The target is the basement membrane proteoglycan UNC-52 of Caenorhabditis elegans.

Target sequence: KDRLMFAGDAEGVTISDIEERTIDRNTPFSFFKTGYLTFDGTTDGVAKYWRLPQRFLGDKVTAYGGKMEFEIEFSGSGHHSSEPMVVLKGNQNILVHRVRNQEHVLRSDSPVRITVETYETNYEQLNGAAATREDLLMVLADLDAFLIRATHVAHQTSTSLGDVSWEIAVDRYTPDGLALEVEQ

Starting antibody Fv, with the heavy chain (HC) and light chain (LC) each numbered sequentially: VH: QVQLQQWGAGLLKPSETLSLTCAVYGGTFEGFYWTWFRQPPGKGLEWIGEIYHRGSTNYNPSLRGRVSISVDTSKKQFSLKLRSVNAADTAVYYCARGRYDQWFDSWGQGTLVTVSS VL: EIVLTQSPGTLSLSPGERATLSCRASQSVTWSHLAWYQQTPGQAPRLLIYGASNRATGIPDRFSGSGSGTDFTLTISRLEPEDFVVYFCQQYSYRPYTFGPGTKVDIK

In silico complex, binder last:
Amino acid sequence: KDRLMFAGDAEGVTISDIEERTIDRNTPFSFFKTGYLTFDGTTDGVAKYWRLPQRFLGDKVTAYGGKMEFEIEFSGSGHHSSEPMVVLKGNQNILVHRVRNQEHVLRSDSPVRITVETYETNYEQLNGAAATREDLLMVLADLDAFLIRATHVAHQTSTSLGDVSWEIAVDRYTPDGLALEVEQ
Amino acid sequence: QVQLQQWGAGLLKPSETLSLTCAVYGGTFEGFYWTWFRQPPGKGLEWIGEIYHRGSTNYNPSLRGRVSISVDTSKKQFSLKLRSVNAADTAVYYCARGRYDQWFDSWGQGTLVTVSS
Amino acid sequence: EIVLTQSPGTLSLSPGERATLSCRASQSVTWSHLAWYQQTPGQAPRLLIYGASNRATGIPDRFSGSGSGTDFTLTISRLEPEDFVVYFCQQYSYRPYTFGPGTKVDIK
């Protein structure tokens, strides 16, 4: 289980656009909300993402059937963003998760915990086509980017990310399943 | 190819509890939102609610307080209960398989439920 | 609750003709999370289109969808005999997820 607690440190998280170009202007992160990474540089109308650090990347096939969780909070008003909440890139594929019913789920100054189980049924391609299990497993086999949306509404003044975790499925295997099949 | 088969009593008196069960054959059970709809005669479909394979539920606010959906993952079945029925609950009831985004690629055969005095 | 309306209520056409069915939402449907279903009387719905324009597995290419915001269209480029049934749109942006009242495609 990989985790980001934000105890006074960004732990390698950066701000980028969806193409992973770093948008880390002269606005520093702040940590005055315990357990949160806060960024106030969202007033320019540019869609921004929290870019997760290397330890969340690479070979993540064992995360299939598990779950990712994170907390978000923002201050602002106006129309909700049409950008995906989660972007996963790997093996030249891109899969996204969009929070359903987001206008009721995501409200200004109201922290919310987002849970996304790592099944293809929670993801789509950028064009809206459904992800297959093969699509998801390919992305997880060599994960190059893990982005979480940072700009949630049109007139946003601040954004925060907290308590990021990604855990494996507890019941995906028996203790000796592979050994039993191979040894005999 | 996933297939959904549903069953339950089709004739009820007012104030009784509607109880339907849907069994899932083939395909993957995990990751899907197992869903109930109803369709009054000659009218459009109404979303009743959903249950995720791990048991979390969401219901149509118009039916909250009367509706419950349950799942039995070992049997690959899910069930609808609707309490205190009346004539307005007369409809064909369908189970369906949905993805997170709630479009439904597989449907049960339907069960006509008639509520009469 | 998002109310969906469909027009026309009944569309009378002949085999081989082009059918255009309209679905309108009372408020914007986020991410074009709109689906189209076909329903033969006495049978369960059959998914045709999801995400406004993506054909479901096994659906012939004569079915296509378009639109965004509040206005969506299902097009059947050349009607086959089996296409003379009822079509429903469905939004899945906001709970409760709602369906339109349907358009019946009648054989002339």
């Amino acid at each position: 289980k990989d985790r980001l607690m934000f105890a006074g440190d960004a732990e390698g998280v950066t701000i980028s656009d969806i193409e992973e170009r770093t948008i880390d202007r002269n606005t520093p992160f702040s940590f005055f909300k315990t357990g949160y990474l806060t960024f106030d540089g969202t007033t320019d109308g540019v869609a921004k993402y929290w870019r997760l650090p290397q330890r969340f990347l690479g070979d993540k096939v064992t995360a299939y059937g598990g779950k990712m969780e994170f907390e978000i909070e923002f201050s602002g008003s106006g129309h909700h963003s049409s950008e995906p909440m989660v972007v996963l890139k790997g093996n030249q594929n891109i899969l996204v998760h969009r929070v359903r019913n987001q206008e009721h789920v995501l409200r200004s100054d109201s922290p919310v915990r987002i849970t996304v189980e790592t099944y293809e049924t929670n993801y789509e391609q950028l064009n809206g086509a459904a992800a297959t299990r093969e699509d998801l497993l390919m992305v997880l086999a060599d994960l190059d980017a893990f982005l979480i949306r940072a700009t949630h509404v049109a007139h946003q003044t601040s954004t925060s990310l907290g308590d990021v975790s990604w855990e494996i499925a507890v019941d995906r295997y028996t203790p000796d399943g592979l050994a039993l099949e191979v040894e005999q | 190819q996933v297939q959904l088969q549903q069953w339950g009593a089709g004739l009820l008196k007012p104030s009784e509890t509607l109880s339907l069960t849907c069994a899932v054959y083939g395909g993957t059970f995990e990751g899907f939102y197992w869903t109930w709809f109803r369709q009054p005669p000659g009218k459009g479909l109404e979303w009743i609610g959903e249950i995720y394979h791990r048991g979390s539920t969401n219901y149509n606010p118009s039916l909250r307080g009367r509706v419950s959906i349950s799942v039995d993952t070992s049997k690959k079945q899910f069930s609808l209960k609707l309490r205190s029925v009346n004539a307005a609950d007369t409809a064909v009831y369908y189970c369906a398989r949905g993805r997170y985004d709630q479009w439904f690629d597989s449907w049960g055969q339907g069960t006509l439920v008639t509520v009469s005095s | 609750e998002i109310v969906l309306t469909q027009s026309p209520g009944t569309l009378s056409l002949s085999p081989g003709e082009r059918a255009t069915l309209s679905c309108r939402a009372s408020q914007s449907v986020t991410w074009s999370h709109l689906a189209w279903y076909q329903q033969t009387p006495g049978q369960a719905p059959r998914l045709l289109i999801y995400g406004a324009s993506n054909r479901a597995t096994g659906i012939p290419d004569r079915f296509s969808g378009s639109g965004s915001g509040t206005d969506f269209t299902l097009t059947i480029s050349r009607l086959e005999p089996e296409d003379f049934v009822v079509y429903f749109c469905q939004q899945y942006s906001y709970r409760p997820y709602t369906f339109g009242p349907g358009t019946k495609v009648d054989i002339k």

All structures and binding changes described here are computed predictions, not laboratory measurements.

Round 1 tests LC N54Q. Predicted affinity: a decline from the starting design, which remains the baseline. In CDR-L2, LC Asn54 only grazes target Asn127, Gly128 and Ala129. The longer glutamine hydrogen-bonds to the Asn127 backbone and packs against the other two, while the HC gains contacts with target Arg172. However, CDR-L3 loses its hydrogen bonds to target Asn101 and its packing against Glu103, which may outweigh these gains.

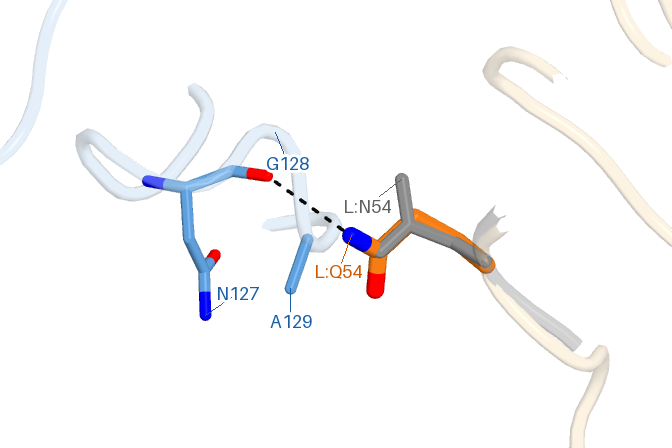
LC N54Q, with the old side chain in gray, the new one in orange, and target Asn127, Gly128 and Ala129 in blue. The close-ups each come from a single predicted structure, whose polar contacts are dashed; the text follows the consensus of the predictions, so the two can differ.

Round 2 tries LC N54Y. For binding to the target, this replacement is predicted to be very harmful. The modelled complex is too uncertain to assign contacts, but tyrosine may be too bulky to sit beside the target's Asn127–Ala129 loop.

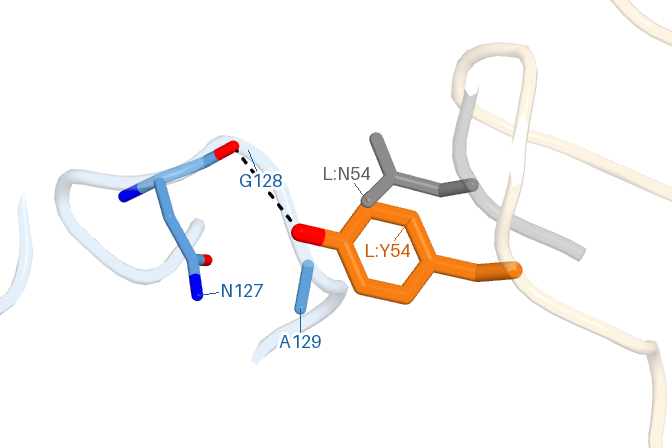
LC N54Y beside target Asn127, Gly128 and Ala129.

With HC E50Q in round 3, the antibody is expected to bind far less avidly. HC Glu50, in CDR-H2, forms a salt bridge with target Arg100, and the variant has no reliable binding mode. Because glutamine keeps roughly the same size, the lost negative charge is the likely cause.

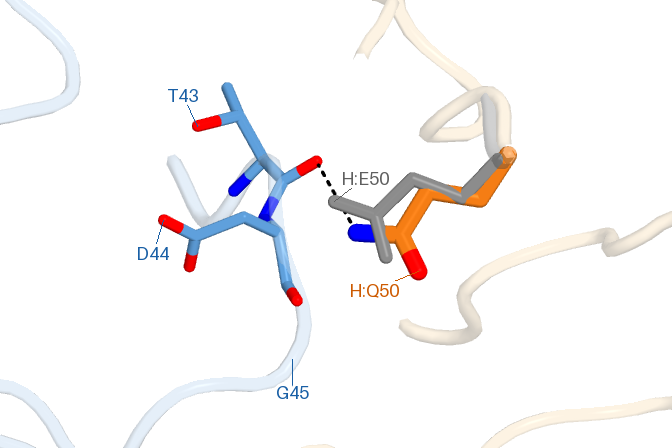
HC E50Q, with the old binder overlaid on the new pose, near target Thr43, Asp44 and Gly45.

Round 4 introduces HC R99I. Predicted affinity: a steep decline from the baseline. From CDR-H3, HC Arg99 hydrogen-bonds to the backbone of target Glu120, Tyr123 and Ala131 and rests against Thr121 and Ala130. The variant cannot be placed with confidence. Isoleucine's side chain makes no hydrogen bonds, and its branched, nonpolar shape may suit this site poorly.

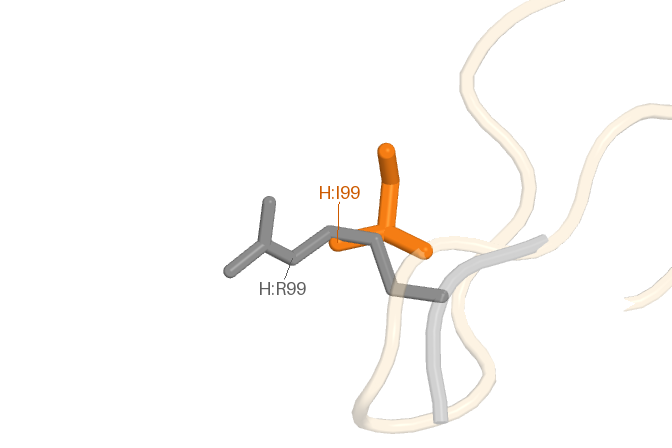
HC R99I, with the old binder overlaid on the new pose and no target residue close enough to draw.

Round 5 tests LC N54H. The replacement is predicted to benefit binding, and it enters the baseline. Where asparagine made glancing contact, histidine hydrogen-bonds to the target's Asn127 backbone and packs along Asn127, Gly128 and Ala129, although HC His53 loses its packing against target Tyr119. Glutamine made the same hydrogen bond, so the advantage may lie in a compact ring that fits this loop better than a flexible amide or a larger tyrosine.

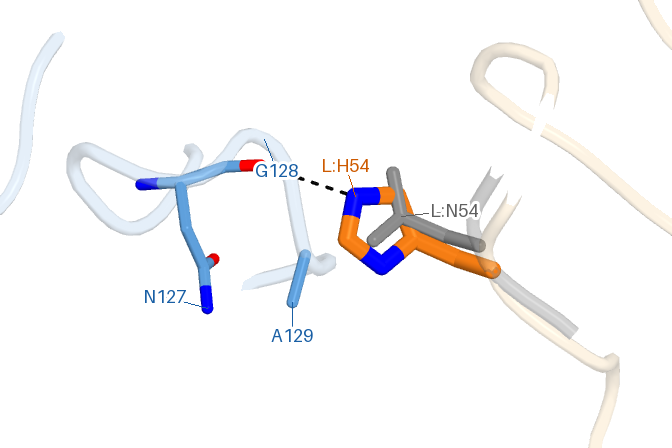
LC N54H beside target Asn127, Gly128 and Ala129.

With LC Y97Q in round 6, the antibody is expected to bind much less avidly. LC Tyr97, in CDR-L3, only brushes target Arg100, and glutamine makes no lasting contact. Arg100 also loses its salt bridge with HC Glu50 and its packing with HC Tyr33, while CDR-H2 contacts shift toward target Tyr119 and Arg172. The LC tyrosine may therefore help organize the site that holds Arg100.

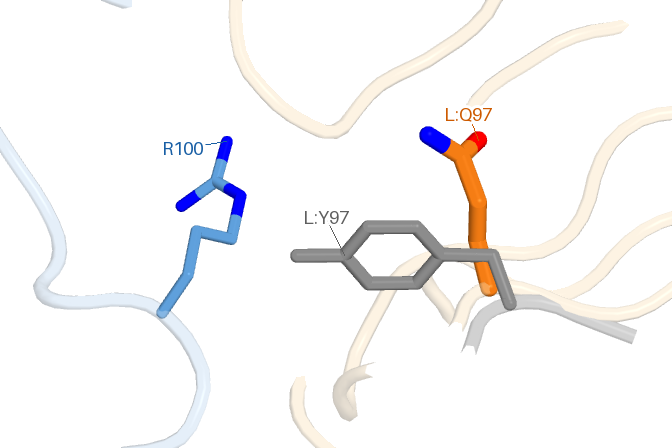
LC Y97Q beside target Arg100.

Round 7 combines HC F32H and LC W31I. Predicted affinity: far below the baseline. HC Phe32, in CDR-H1, lies against target Thr121. LC Trp31, in CDR-L1, hydrogen-bonds to the target's Ser82 backbone and covers Ser82, Arg98, Val99 and Gln102. No dependable pose emerges for the variant. Both replacements reduce the surface available for packing, but their effects cannot be separated.

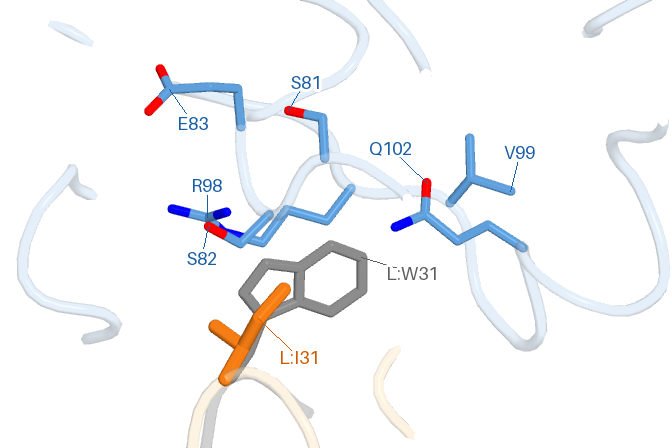
LC W31I with target Ser82, Arg98, Val99, Gln102 and their neighbours.

Round 8 pairs HC W103L with LC Y94L. For binding, the pair is computed to be strongly detrimental. HC Trp103, in CDR-H3, contacts target Ala130, while LC Tyr94, in CDR-L3, packs against target Glu103 and His104 and hydrogen-bonds to the latter. Leucine offers neither a flat ring nor a polar group, which may explain why the variant's placement is uncertain. Either replacement could be responsible.

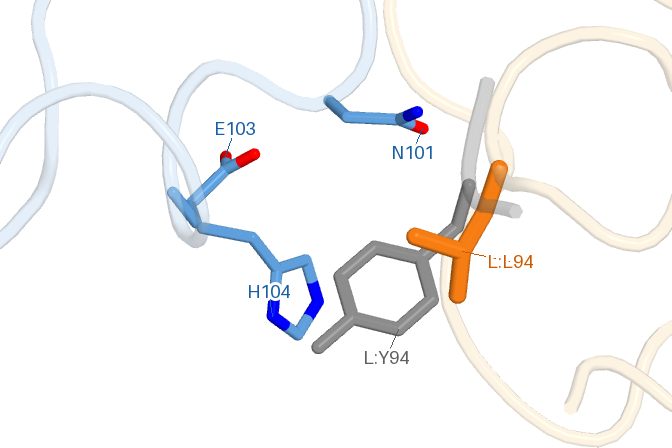
LC Y94L near target Asn101, Glu103 and His104.

With HC H53S in round 9, the antibody is predicted to bind far more weakly. HC His53, in CDR-H2, only skims target Glu117 and Tyr119, yet the serine variant has no well-defined pose. The contacts do not explain so large an effect.

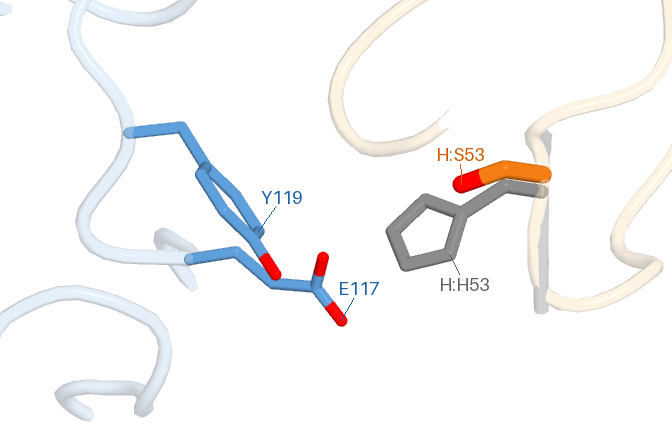
HC H53S near target Glu117 and Tyr119.

Round 10 combines HC F32Y and LC R95T. Predicted affinity: an improvement over the baseline, and both are carried forward. HC Tyr32 packs against target Thr121 as phenylalanine did. In CDR-L3, LC Arg95 held a positive charge near target Arg100, whereas threonine packs against target Asn101 and hydrogen-bonds to it through backbone and side chain. Target Arg100 gains a hydrogen bond from LC Tyr97 and loses its packing with HC Tyr33. Relief of charge repulsion is a plausible contributor, although neither replacement is tested alone.

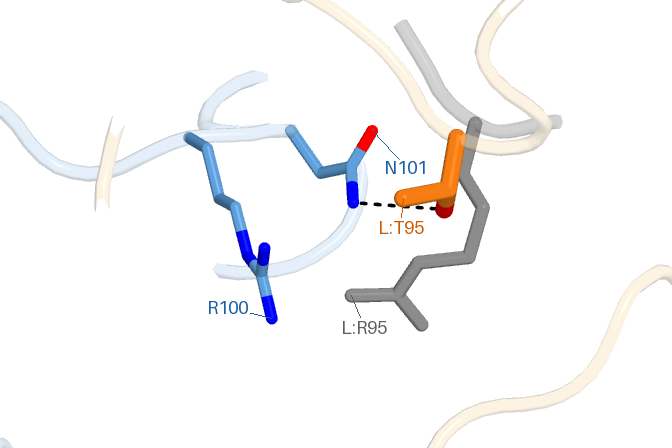
LC R95T beside target Arg100 and Asn101.

Round 11 pairs HC R99Q with LC H33W. The combination is predicted to harm binding severely. In the baseline, HC Arg99 bonds to the target backbone, and LC His33, in CDR-L1, hydrogen-bonds to target Glu124. Glutamine may fall short of that backbone, or tryptophan may crowd Glu124, but the modelled pose is too unreliable to tell.

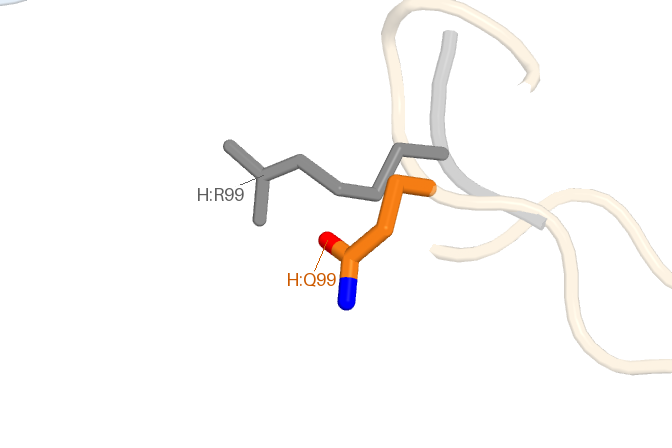
HC R99Q, with the old binder overlaid on the new pose and no target residue within drawing range.

With HC D101Y and LC H33Y in round 12, the antibody is expected to bind more avidly, and both join the baseline. HC Asp101, in CDR-H3, placed a negative charge near target Glu124. The neutral tyrosine instead packs against target Arg98, Tyr123 and Glu124 and hydrogen-bonds to His97 and the Arg98 backbone. LC Tyr33 keeps the hydrogen bond to target Glu124 and adds packing, while HC Arg99 releases target Tyr123 and Ala130. Together, the tyrosines appear to exchange repulsion for a closer fit, though their separate contributions are unknown.

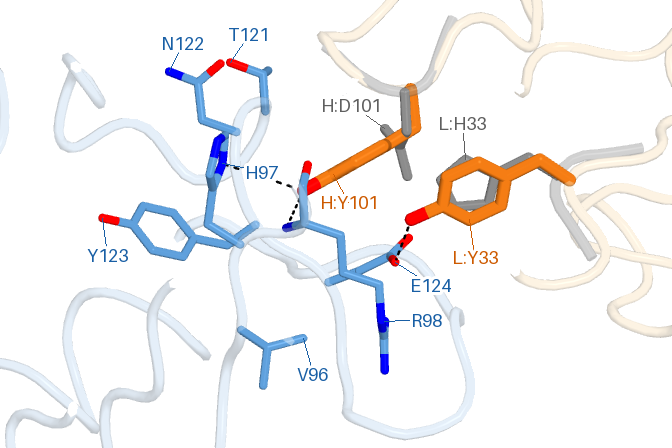
HC D101Y and LC H33Y with target His97, Arg98, Tyr123, Glu124 and their neighbours.

Round 13 tests HC R99S. Predicted affinity: no clear departure from the baseline, which keeps arginine. Serine still packs against target Thr121 but gives up the hydrogen bonds to the Glu120 and Ala131 backbone, so these seem dispensable here. Isoleucine and glutamine were tried before the round 12 tyrosines were present. Those rings may now compensate, or a small serine may simply be easier to accommodate.

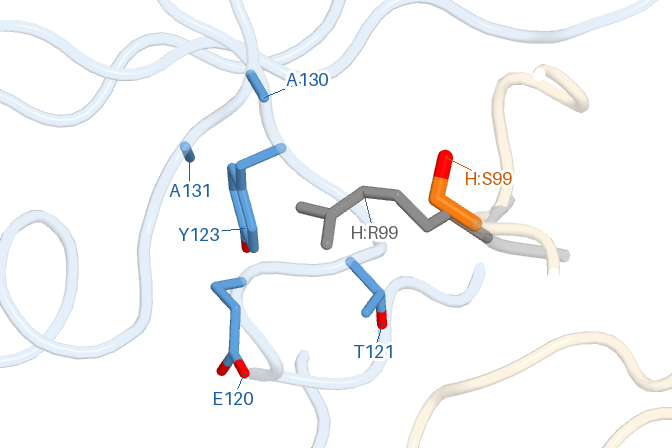
HC R99S near target Glu120, Thr121, Tyr123, Ala130 and Ala131.

Round 14 combines HC E50S with the reversion LC Y33H. For binding, the pair is modelled as highly damaging. It removes the charge that pairs with target Arg100 and the tyrosine that lies against target Glu124, leaving no trustworthy pose. Round 3 makes the lost salt bridge a likely cause, but the reversion may also contribute.

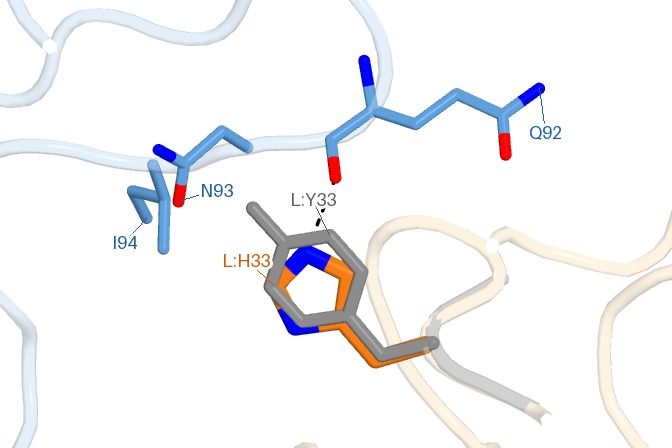
LC Y33H, with the old binder overlaid on the new pose, near target Gln92, Asn93 and Ile94.

With LC W31Q in round 15, the antibody is expected to bind about as before, and the baseline keeps tryptophan. Glutamine loses the packing against target Ser82, Val99 and Gln102, but preserves the Ser82 backbone hydrogen bond and the Arg98 packing, and adds a hydrogen bond to Arg98. HC Gly27 and Thr28 also gain contacts near the target's C terminus. Polar contacts may thus substitute for the large ring, an option that isoleucine lacked in round 7.

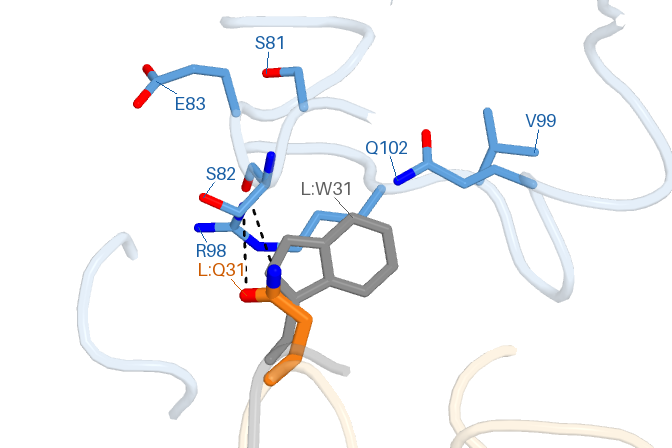
LC W31Q with target Ser82, Arg98, Val99, Gln102 and their neighbours.

The best design in the series is that of round 12, which carries HC F32Y and D101Y with LC H33Y, N54H and R95T. It is predicted to bind far better than the starting design, through a confidently modelled interface.

Final sequence: VH: QVQLQQWGAGLLKPSETLSLTCAVYGGTFEGYYWTWFRQPPGKGLEWIGEIYHRGSTNYNPSLRGRVSISVDTSKKQFSLKLRSVNAADTAVYYCARGRYYQWFDSWGQGTLVTVSS VL: EIVLTQSPGTLSLSPGERATLSCRASQSVTWSYLAWYQQTPGQAPRLLIYGASHRATGIPDRFSGSGSGTDFTLTISRLEPEDFVVYFCQQYSYTPYTFGPGTKVDIK

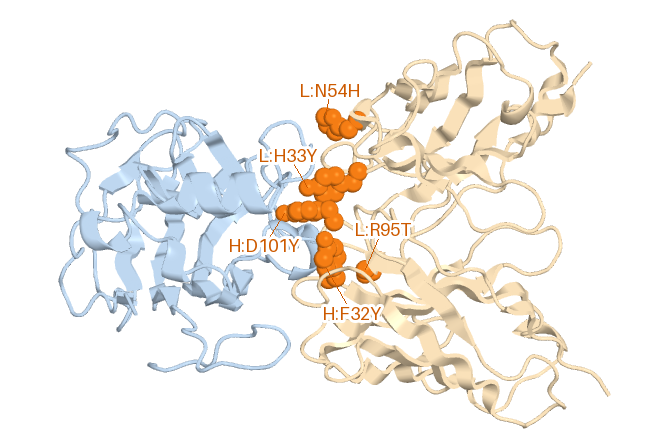
The whole final complex, with the target in pale blue, the binder in pale orange and side chains that differ from the start as orange spheres.

Against this target, the predictions favor an acidic residue at HC 50 to pair with target Arg100, supported by tyrosine at LC 97. They favor tyrosines at HC 101 and LC 33 together around target Glu124, and a compact histidine at LC 54 against the target's Asn127 loop. A small, neutral, polar threonine at LC 95, facing target Asn101, is preferred in combination with HC Tyr32. The modelled interface also rests on residues never varied: HC Tyr100 against target His97, Arg100 and Asn122, HC Tyr52 and Arg54 at target Glu117, and LC Tyr50 at target Ala130. In the final background, LC 31 accepts tryptophan or glutamine, and HC 99 arginine or serine.

The predictions argue against like charges beside target Arg100 or Glu124, a neutral HC 50, isoleucine at HC 99, glutamine or tyrosine at LC 54, and paired leucines at HC 103 and LC 94. They also favor keeping HC His53 and LC Tyr97, which show that a residue with little direct contact can still be costly to replace.